The target is a carrier domain-containing protein from Candidatus Kaiserbacteria.

Target sequence: MSKNQKHQDVRRWLIEWFGHQVAGGEVEVERHAGDNYFDRGWIDSLSVITLISALEDEFEIHFSNEEFQERSFATIDGLAEIIEKKRKKR

Starting binder sequence: SEEAIRKLRELAEILEEQVEIVREEEDPDGEALAEEIEPLIEAIRRFLRSPEPDPDLLRKLSIAANLQIGNFPSRLERIREKKRRRQ

Predicted structure:
Amino acid sequence: MSKNQKHQDVRRWLIEWFGHQVAGGEVEVERHAGDNYFDRGWIDSLSVITLISALEDEFEIHFSNEEFQERSFATIDGLAEIIEKKRKKR
Amino acid sequence: SEEAIRKLRELAEILEEQVEIVREEEDPDGEALAEEIEPLIEAIRRFLRSPEPDPDLLRKLSIAANLQIGNFPSRLERIREKKRRRQ
């Protein structure tokens, strides 16, 4: 039982979060975790604020404006990598 | 901070230009993108009229605006490609 890792597994957390928003659920989301989620229509520009707030609360991190200028941020895999880097710098 | 608010105002102006650009396509996908962007513009304009600007909201609105601005070129290109194929 890996319950202590479930809330620390950033990629899995993102797949679950988007899975609640997406008609195909977690299976569809995981299949396209490398795709731009704005292009897929999974989230709109205003809803990004909700996502950022949820991530900062869950992983106890703080995003700067500069971090979001990278294109990889717009994919689940890229976002997960950015968050993992922030956690390692602690 | 006054500088961060000024920058957010500039981002809103860029977003408004993006809406104008996609509406000039006169295409359903362009209109859908415009309708996706406009609520963010409205949220920013409402924030800029606020008498006590919340720094946390300022930061998050700035992030959302920069993400939309950065994603716009590829989304516009995709709209134009699909539009050309339908003609």

All structures and effects on binding described here are computed predictions, not measurements.

## Step 1: K60F/L61Y/S62A

In this binder, K60F/L61Y/S62A is predicted to reduce binding sharply. In helix 3 of the starting design, K60 lies against target I49, I52 and S53, hydrogen-bonds to S53 and forms a salt bridge with E56. Binder L61 also meets I49, while S62 grazes target N65. The variant has no reliable docked model, so crowding by the aromatic rings is only a guess. The template, meaning the best design so far, remains the starting sequence.

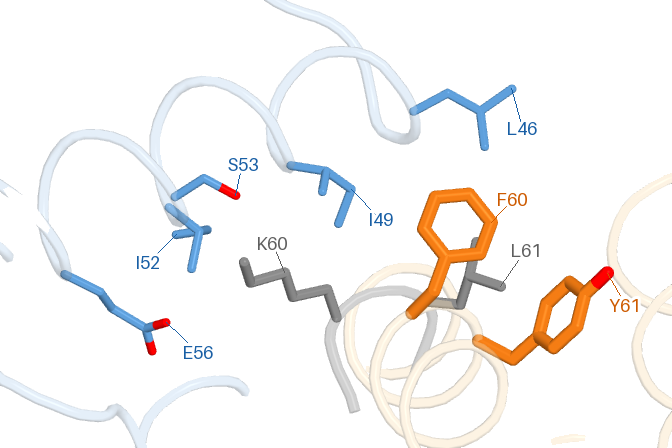
K60F and L61Y near target I49, I52, S53 and E56, with old side chains gray, new ones orange and target residues blue. These views use one predicted model apiece and draw its polar contacts as dashes; the discussion ignores those that don't recur across predictions.

## Step 2: K60G/G70Y/R78A

If K60G/G70Y/R78A were made, binding would probably be severely compromised. Glycine gives up the lysine's polar bonds, barely reaches target I49 and may loosen the helix. A78 loses the salt bridge to target D39. Y70 finds target Q69, apparently without offsetting these losses. The template stands.

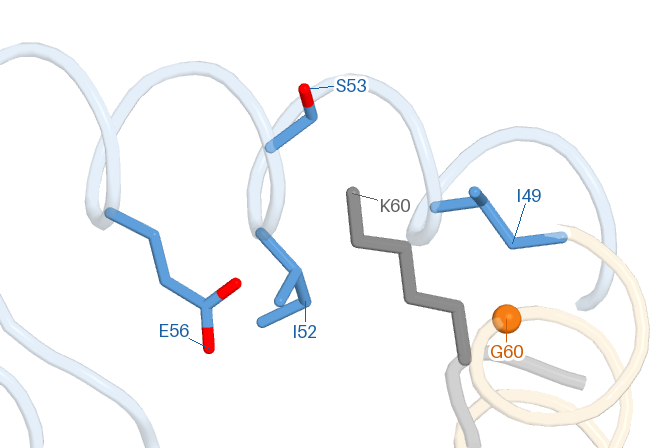
K60G beside target I49, I52, S53 and E56.

## Step 3: E36R/R78Q

When E36R/R78Q is applied, predicted binding stays about the same. In helix 2, R36 rests on target D44 as the glutamate does and adds a hydrogen bond to the backbone of target I43. Q78 gives up the salt bridge with target D39. The effects may cancel, or both may be small. Neither substitution is kept.

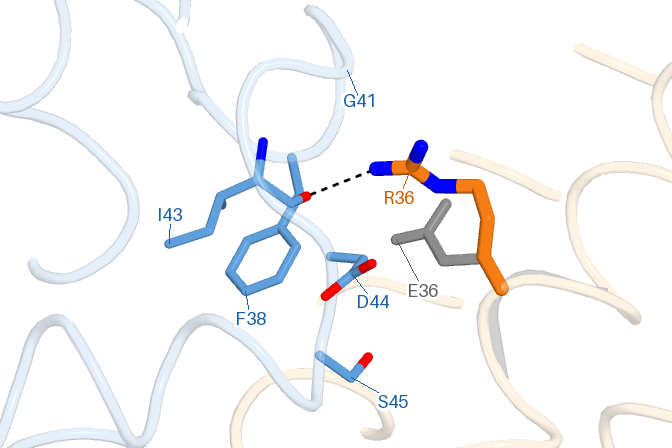
E36R beside target I43, D44 and S45.

## Step 4: E36D

With E36D, predicted affinity improves. Aspartate stays against target D44 and adds hydrogen bonds to the side chain and backbone of target S45. The charge is unchanged, so the likely benefit is geometric: the shorter side chain puts its carboxylate where the start of a target helix offers donors. D36 enters the template.

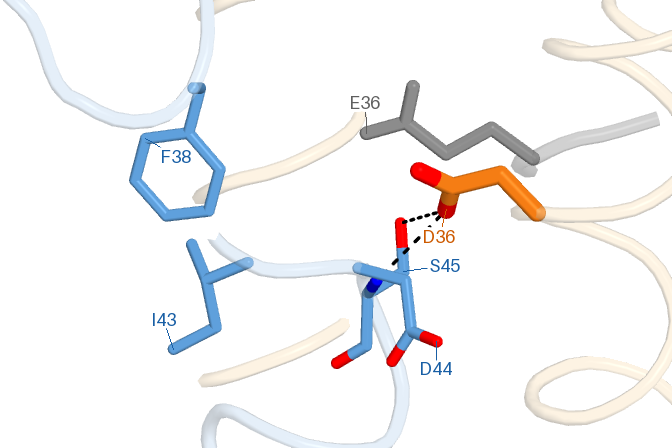
E36D beside target I43, D44 and S45.

## Step 5: L57F/S74H

L57F/S74H improves modelled binding over the template. L57 has no lasting target contact, whereas F57 reaches the hydrophobic target I49. H74 keeps the serine's hydrogen bond to target D39 and adds packing against it. Binder K60 loses its salt bridge with target E56, so that bridge seems dispensable. This step cannot divide the credit, and both substitutions carry forward.

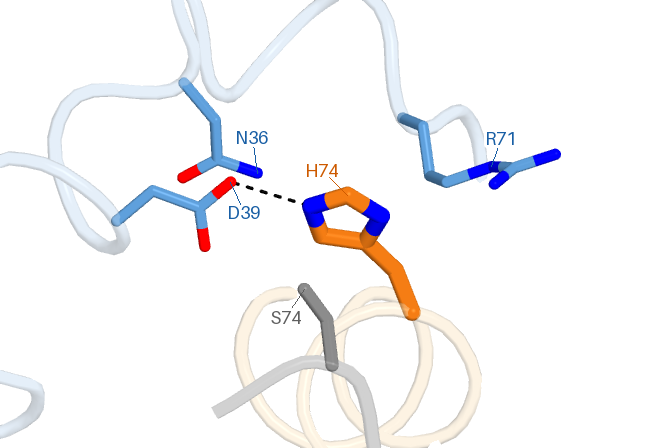
S74H near target N36, D39 and R71.

## Step 6: D36A/S62N

The predicted effect of D36A/S62N is unfavorable. Alanine cannot accept the aspartate's hydrogen bonds from target S45 and only brushes D44 and S45. Binder position 62 stays marginal to target N65 with either residue. The lost bonds are the likelier cause, and the template is retained.

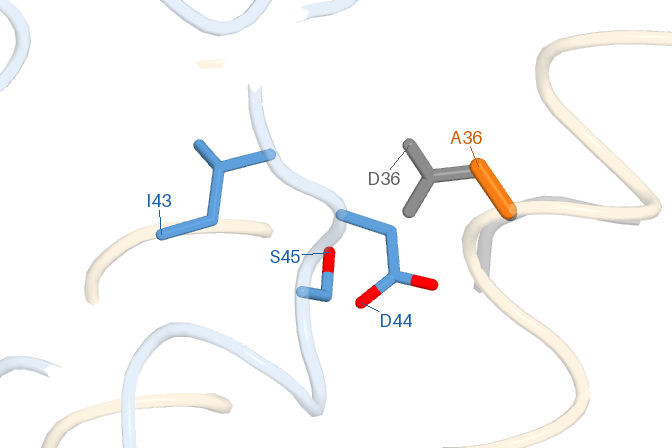
D36A beside target I43, D44 and S45.

## Step 7: D36K/K60S/N71S

In this binder, D36K/K60S/N71S is expected to reduce binding greatly. It replaces three hydrogen-bonding residues: D36 at target S45, K60 at target S53 and N71 at target N36. Lysine cannot act as an acceptor, and the serines may be too short to reach. With no dependable pose, the loss cannot be assigned to any one site. None is kept.

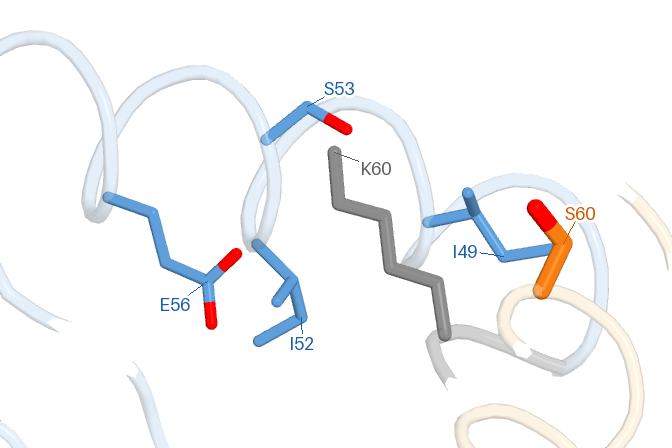
K60S beside target I49, I52, S53 and E56.

## Step 8: D36Q/R59K

If D36Q/R59K were made, binding would probably be much weaker. The longer, neutral Q36 loses the hydrogen bonds to target S45. K59 keeps the salt bridge with target E56 and the hydrogen bond to H62, but lacks the arginine's packing on H62 and its bond to the target F63 backbone. Charge alone may not replace the broad guanidinium group, though Q36 could explain much of the drop. The template stands.

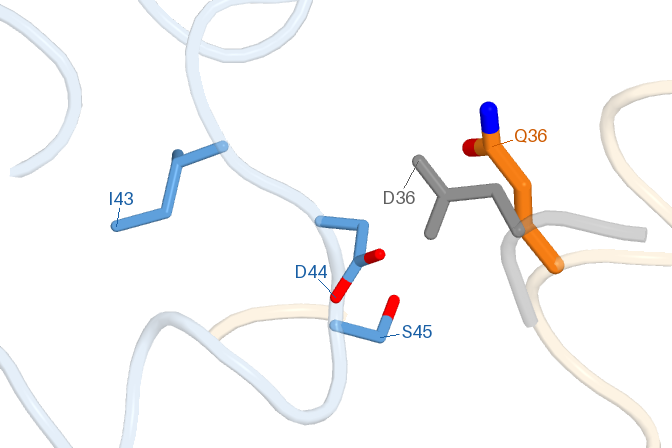
D36Q beside target I43, D44 and S45.

## Step 9: P39I/K60Y

When P39I/K60Y is applied, the model expects binding to weaken. I39 sits more fully on target L46 than proline does. Y60 spreads over target I49, I52, S53 and E56, trading the hydrogen bond with S53 for one with E56. Elsewhere, binder F57 leaves target I49, I63 leaves target F63, and D36 comes close to the like charge of target D44. Local gains may disturb the overall fit, and neither substitution is adopted.

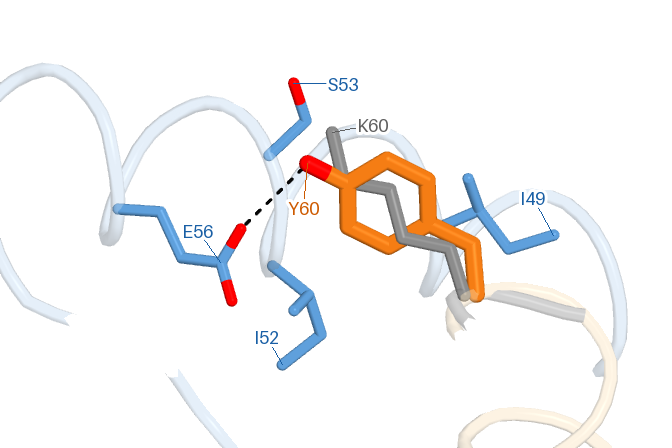
K60Y beside target I49, I52, S53 and E56.

## Step 10: L67F/N71Q/R78V

With L67F/N71Q/R78V, predicted affinity rises. L67 occupies a largely aromatic patch formed by target F38, V48, F68 and F73, and the larger phenylalanine ring extends that contact to Y37 and A74. Q71 preserves the hydrogen bond to target N36 and also lies against F38. V78 surrenders the salt bridge with target D39. Fuller packing plausibly explains the gain, but no substitution is isolated. All three join the template.

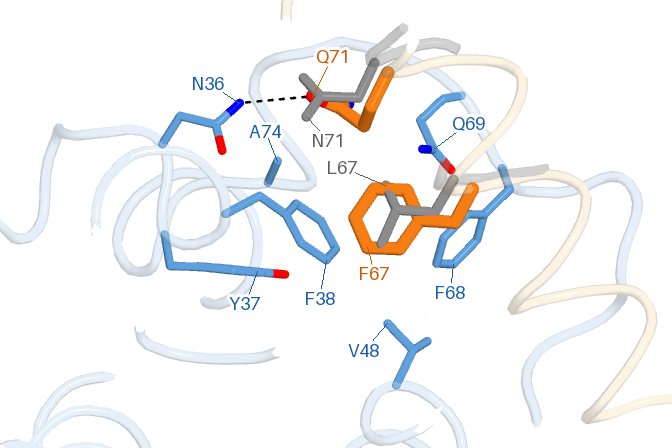
L67F and N71Q among target N36, Y37, F38, V48, F68 and A74.

## Step 11: R75Y

R75Y makes modelled binding far worse than the template's. Both side chains lie against target F38, but with tyrosine, binder Q71 loses F38, binder S62 and I63 lose target N65, and binder D36 nears the negative charge of target D44. The rigid ring may shift helix 3, and losing a positive charge near acidic target D39 may also matter. R75 stays.

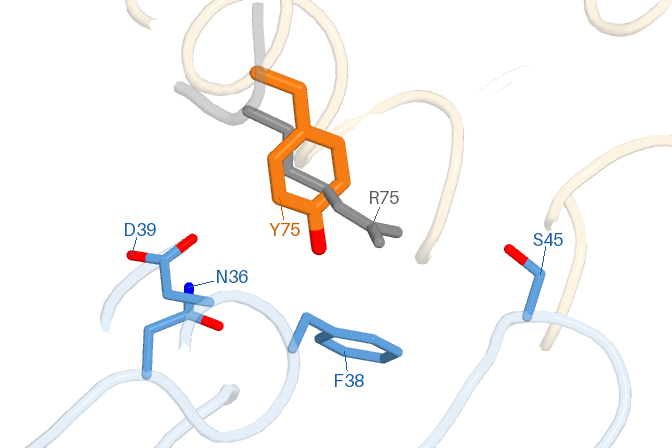
R75Y near target N36, F38, D39 and S45.

## Step 12: H74T

The computed effect of H74T is unfavorable. Histidine hydrogen-bonds to and rests on target D39, whereas threonine makes these contacts with target R71 instead. The exchange suggests that D39 is the more useful partner for this position. H74 stays.

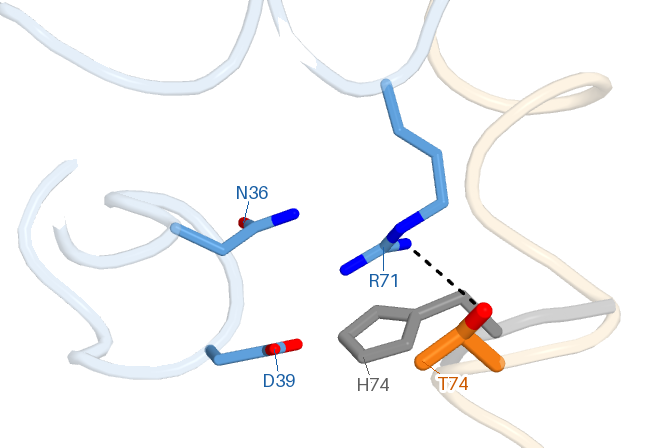
H74T near target N36, D39 and R71.

## Step 13: S62T/F67I

In this binder, S62T/F67I leaves predicted binding essentially unaltered. T62 loses the serine's contact with target N65. I67 retains target F38, F68 and F73 but no longer reaches Y37, V48 or A74. Meanwhile, binder R59 regains a hydrogen bond to target H62, and K60 its salt bridge with target E56, which may compensate. An aromatic ring at 67 therefore looks optional. The template is unchanged.

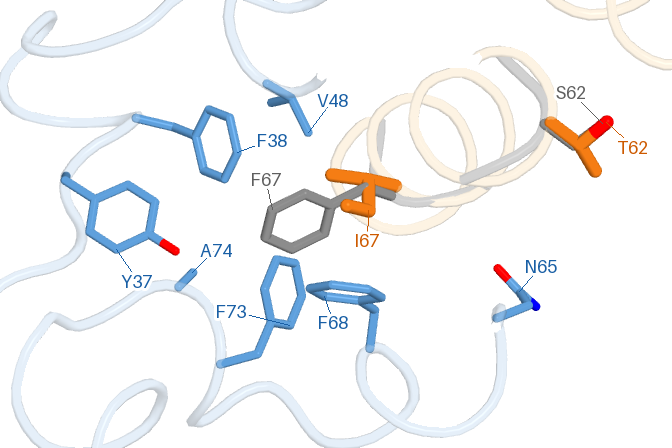
F67I and S62T near target Y37, F38, V48, N65, F68 and F73.

## Step 14: I14E/S50K

If I14E/S50K were made, binding would probably be unaffected. Position 14 lies in binder helix 1 and position 50 in a loop, and neither holds a target contact before or after. That likely explains why the new charges matter little. Neither is kept.

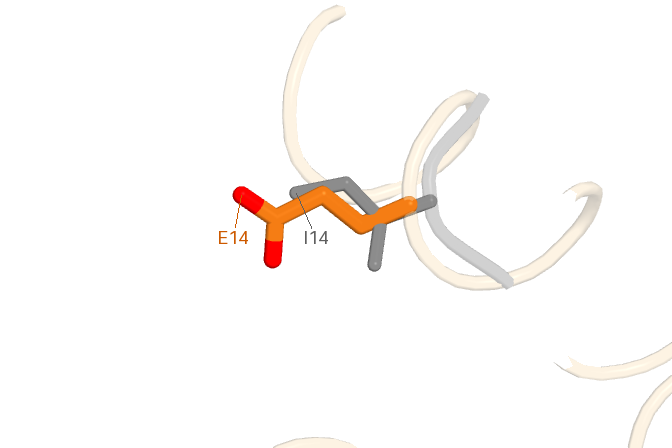
I14E, with no target residue close enough to be drawn.

## Step 15: F57Y

When F57Y is applied, modelled binding persists at about the same level. Tyrosine meets target I49 just as phenylalanine does, and its hydroxyl finds no target partner. The template keeps F57.

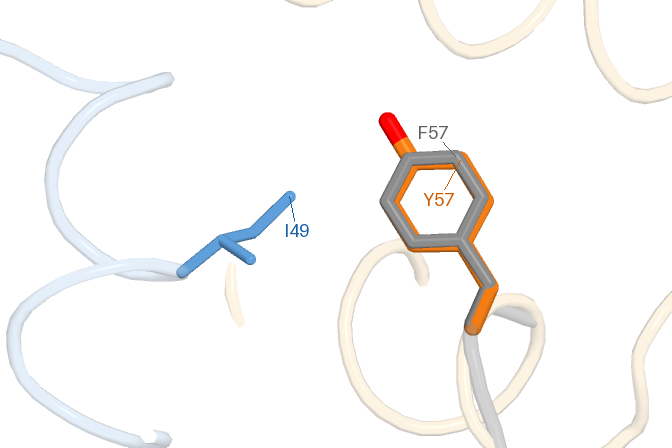
F57Y beside target I49.

## Step 16: F57L

With F57L, predicted affinity is maintained. Restoring the original leucine removes this position's contact with target I49 at no clear cost. This suggests that S74H supplied most of the gain in step 5, although the template has changed since then. F57 remains.

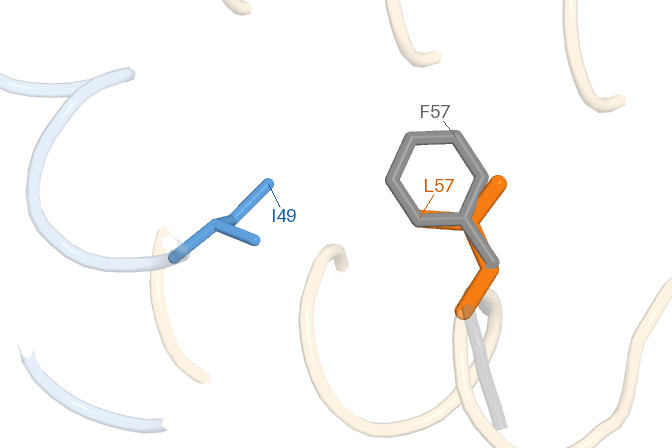
F57L beside target I49.

## The resulting design

The best design carries E36D/L57F/L67F/N71Q/S74H/R78V. It is predicted to bind far better than the starting binder, with a confidently modelled interface.

Final binder sequence: SEEAIRKLRELAEILEEQVEIVREEEDPDGEALAEDIEPLIEAIRRFLRSPEPDPDFLRKLSIAANFQIGQFPHRLEVIREKKRRRQ

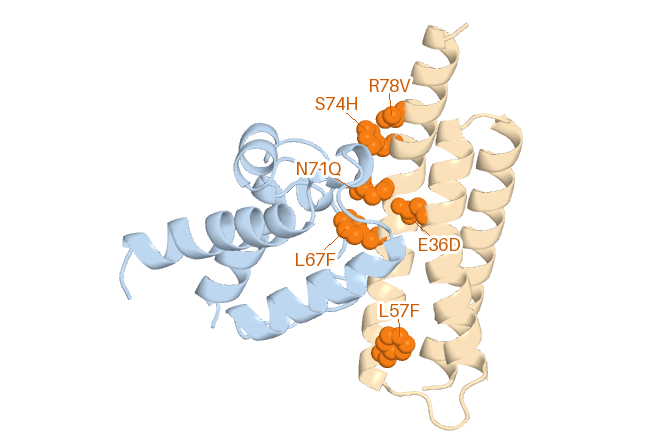
The final complex, with the target pale blue, the binder pale orange and side chains that differ from the start as orange spheres.

## What the target wants

The predictions favor a hydrophobic center on binder helix 3. I63 covers target I52, F63 and F68, while position 67 fills the patch around target F38, F68 and F73. Phenylalanine reaches furthest there, though isoleucine appears workable. Binder P39 and L40 cover target L46, and L61 covers target I49.

Around that center, they favor well-placed polar side chains: a short aspartate at 36 for target S45, an amide at 71 for target N36, and histidine at 74 for target D39. Arginine is preferred at 75, against target F38. R59, which engages target E56, H62 and F63, and K60, which meets target I49 and S53, are also worth keeping. Every variant replacing either fares worse, though always alongside other substitutions.

The modelled results argue against tyrosine at 75, threonine at 74 and giving up the hydrogen bonds of D36. Position 57 accepts leucine, phenylalanine or tyrosine, positions 14 and 50 tolerate the charges tried, and the salt bridge from 78 appears expendable. Added bulk is best avoided where it displaces neighboring contacts.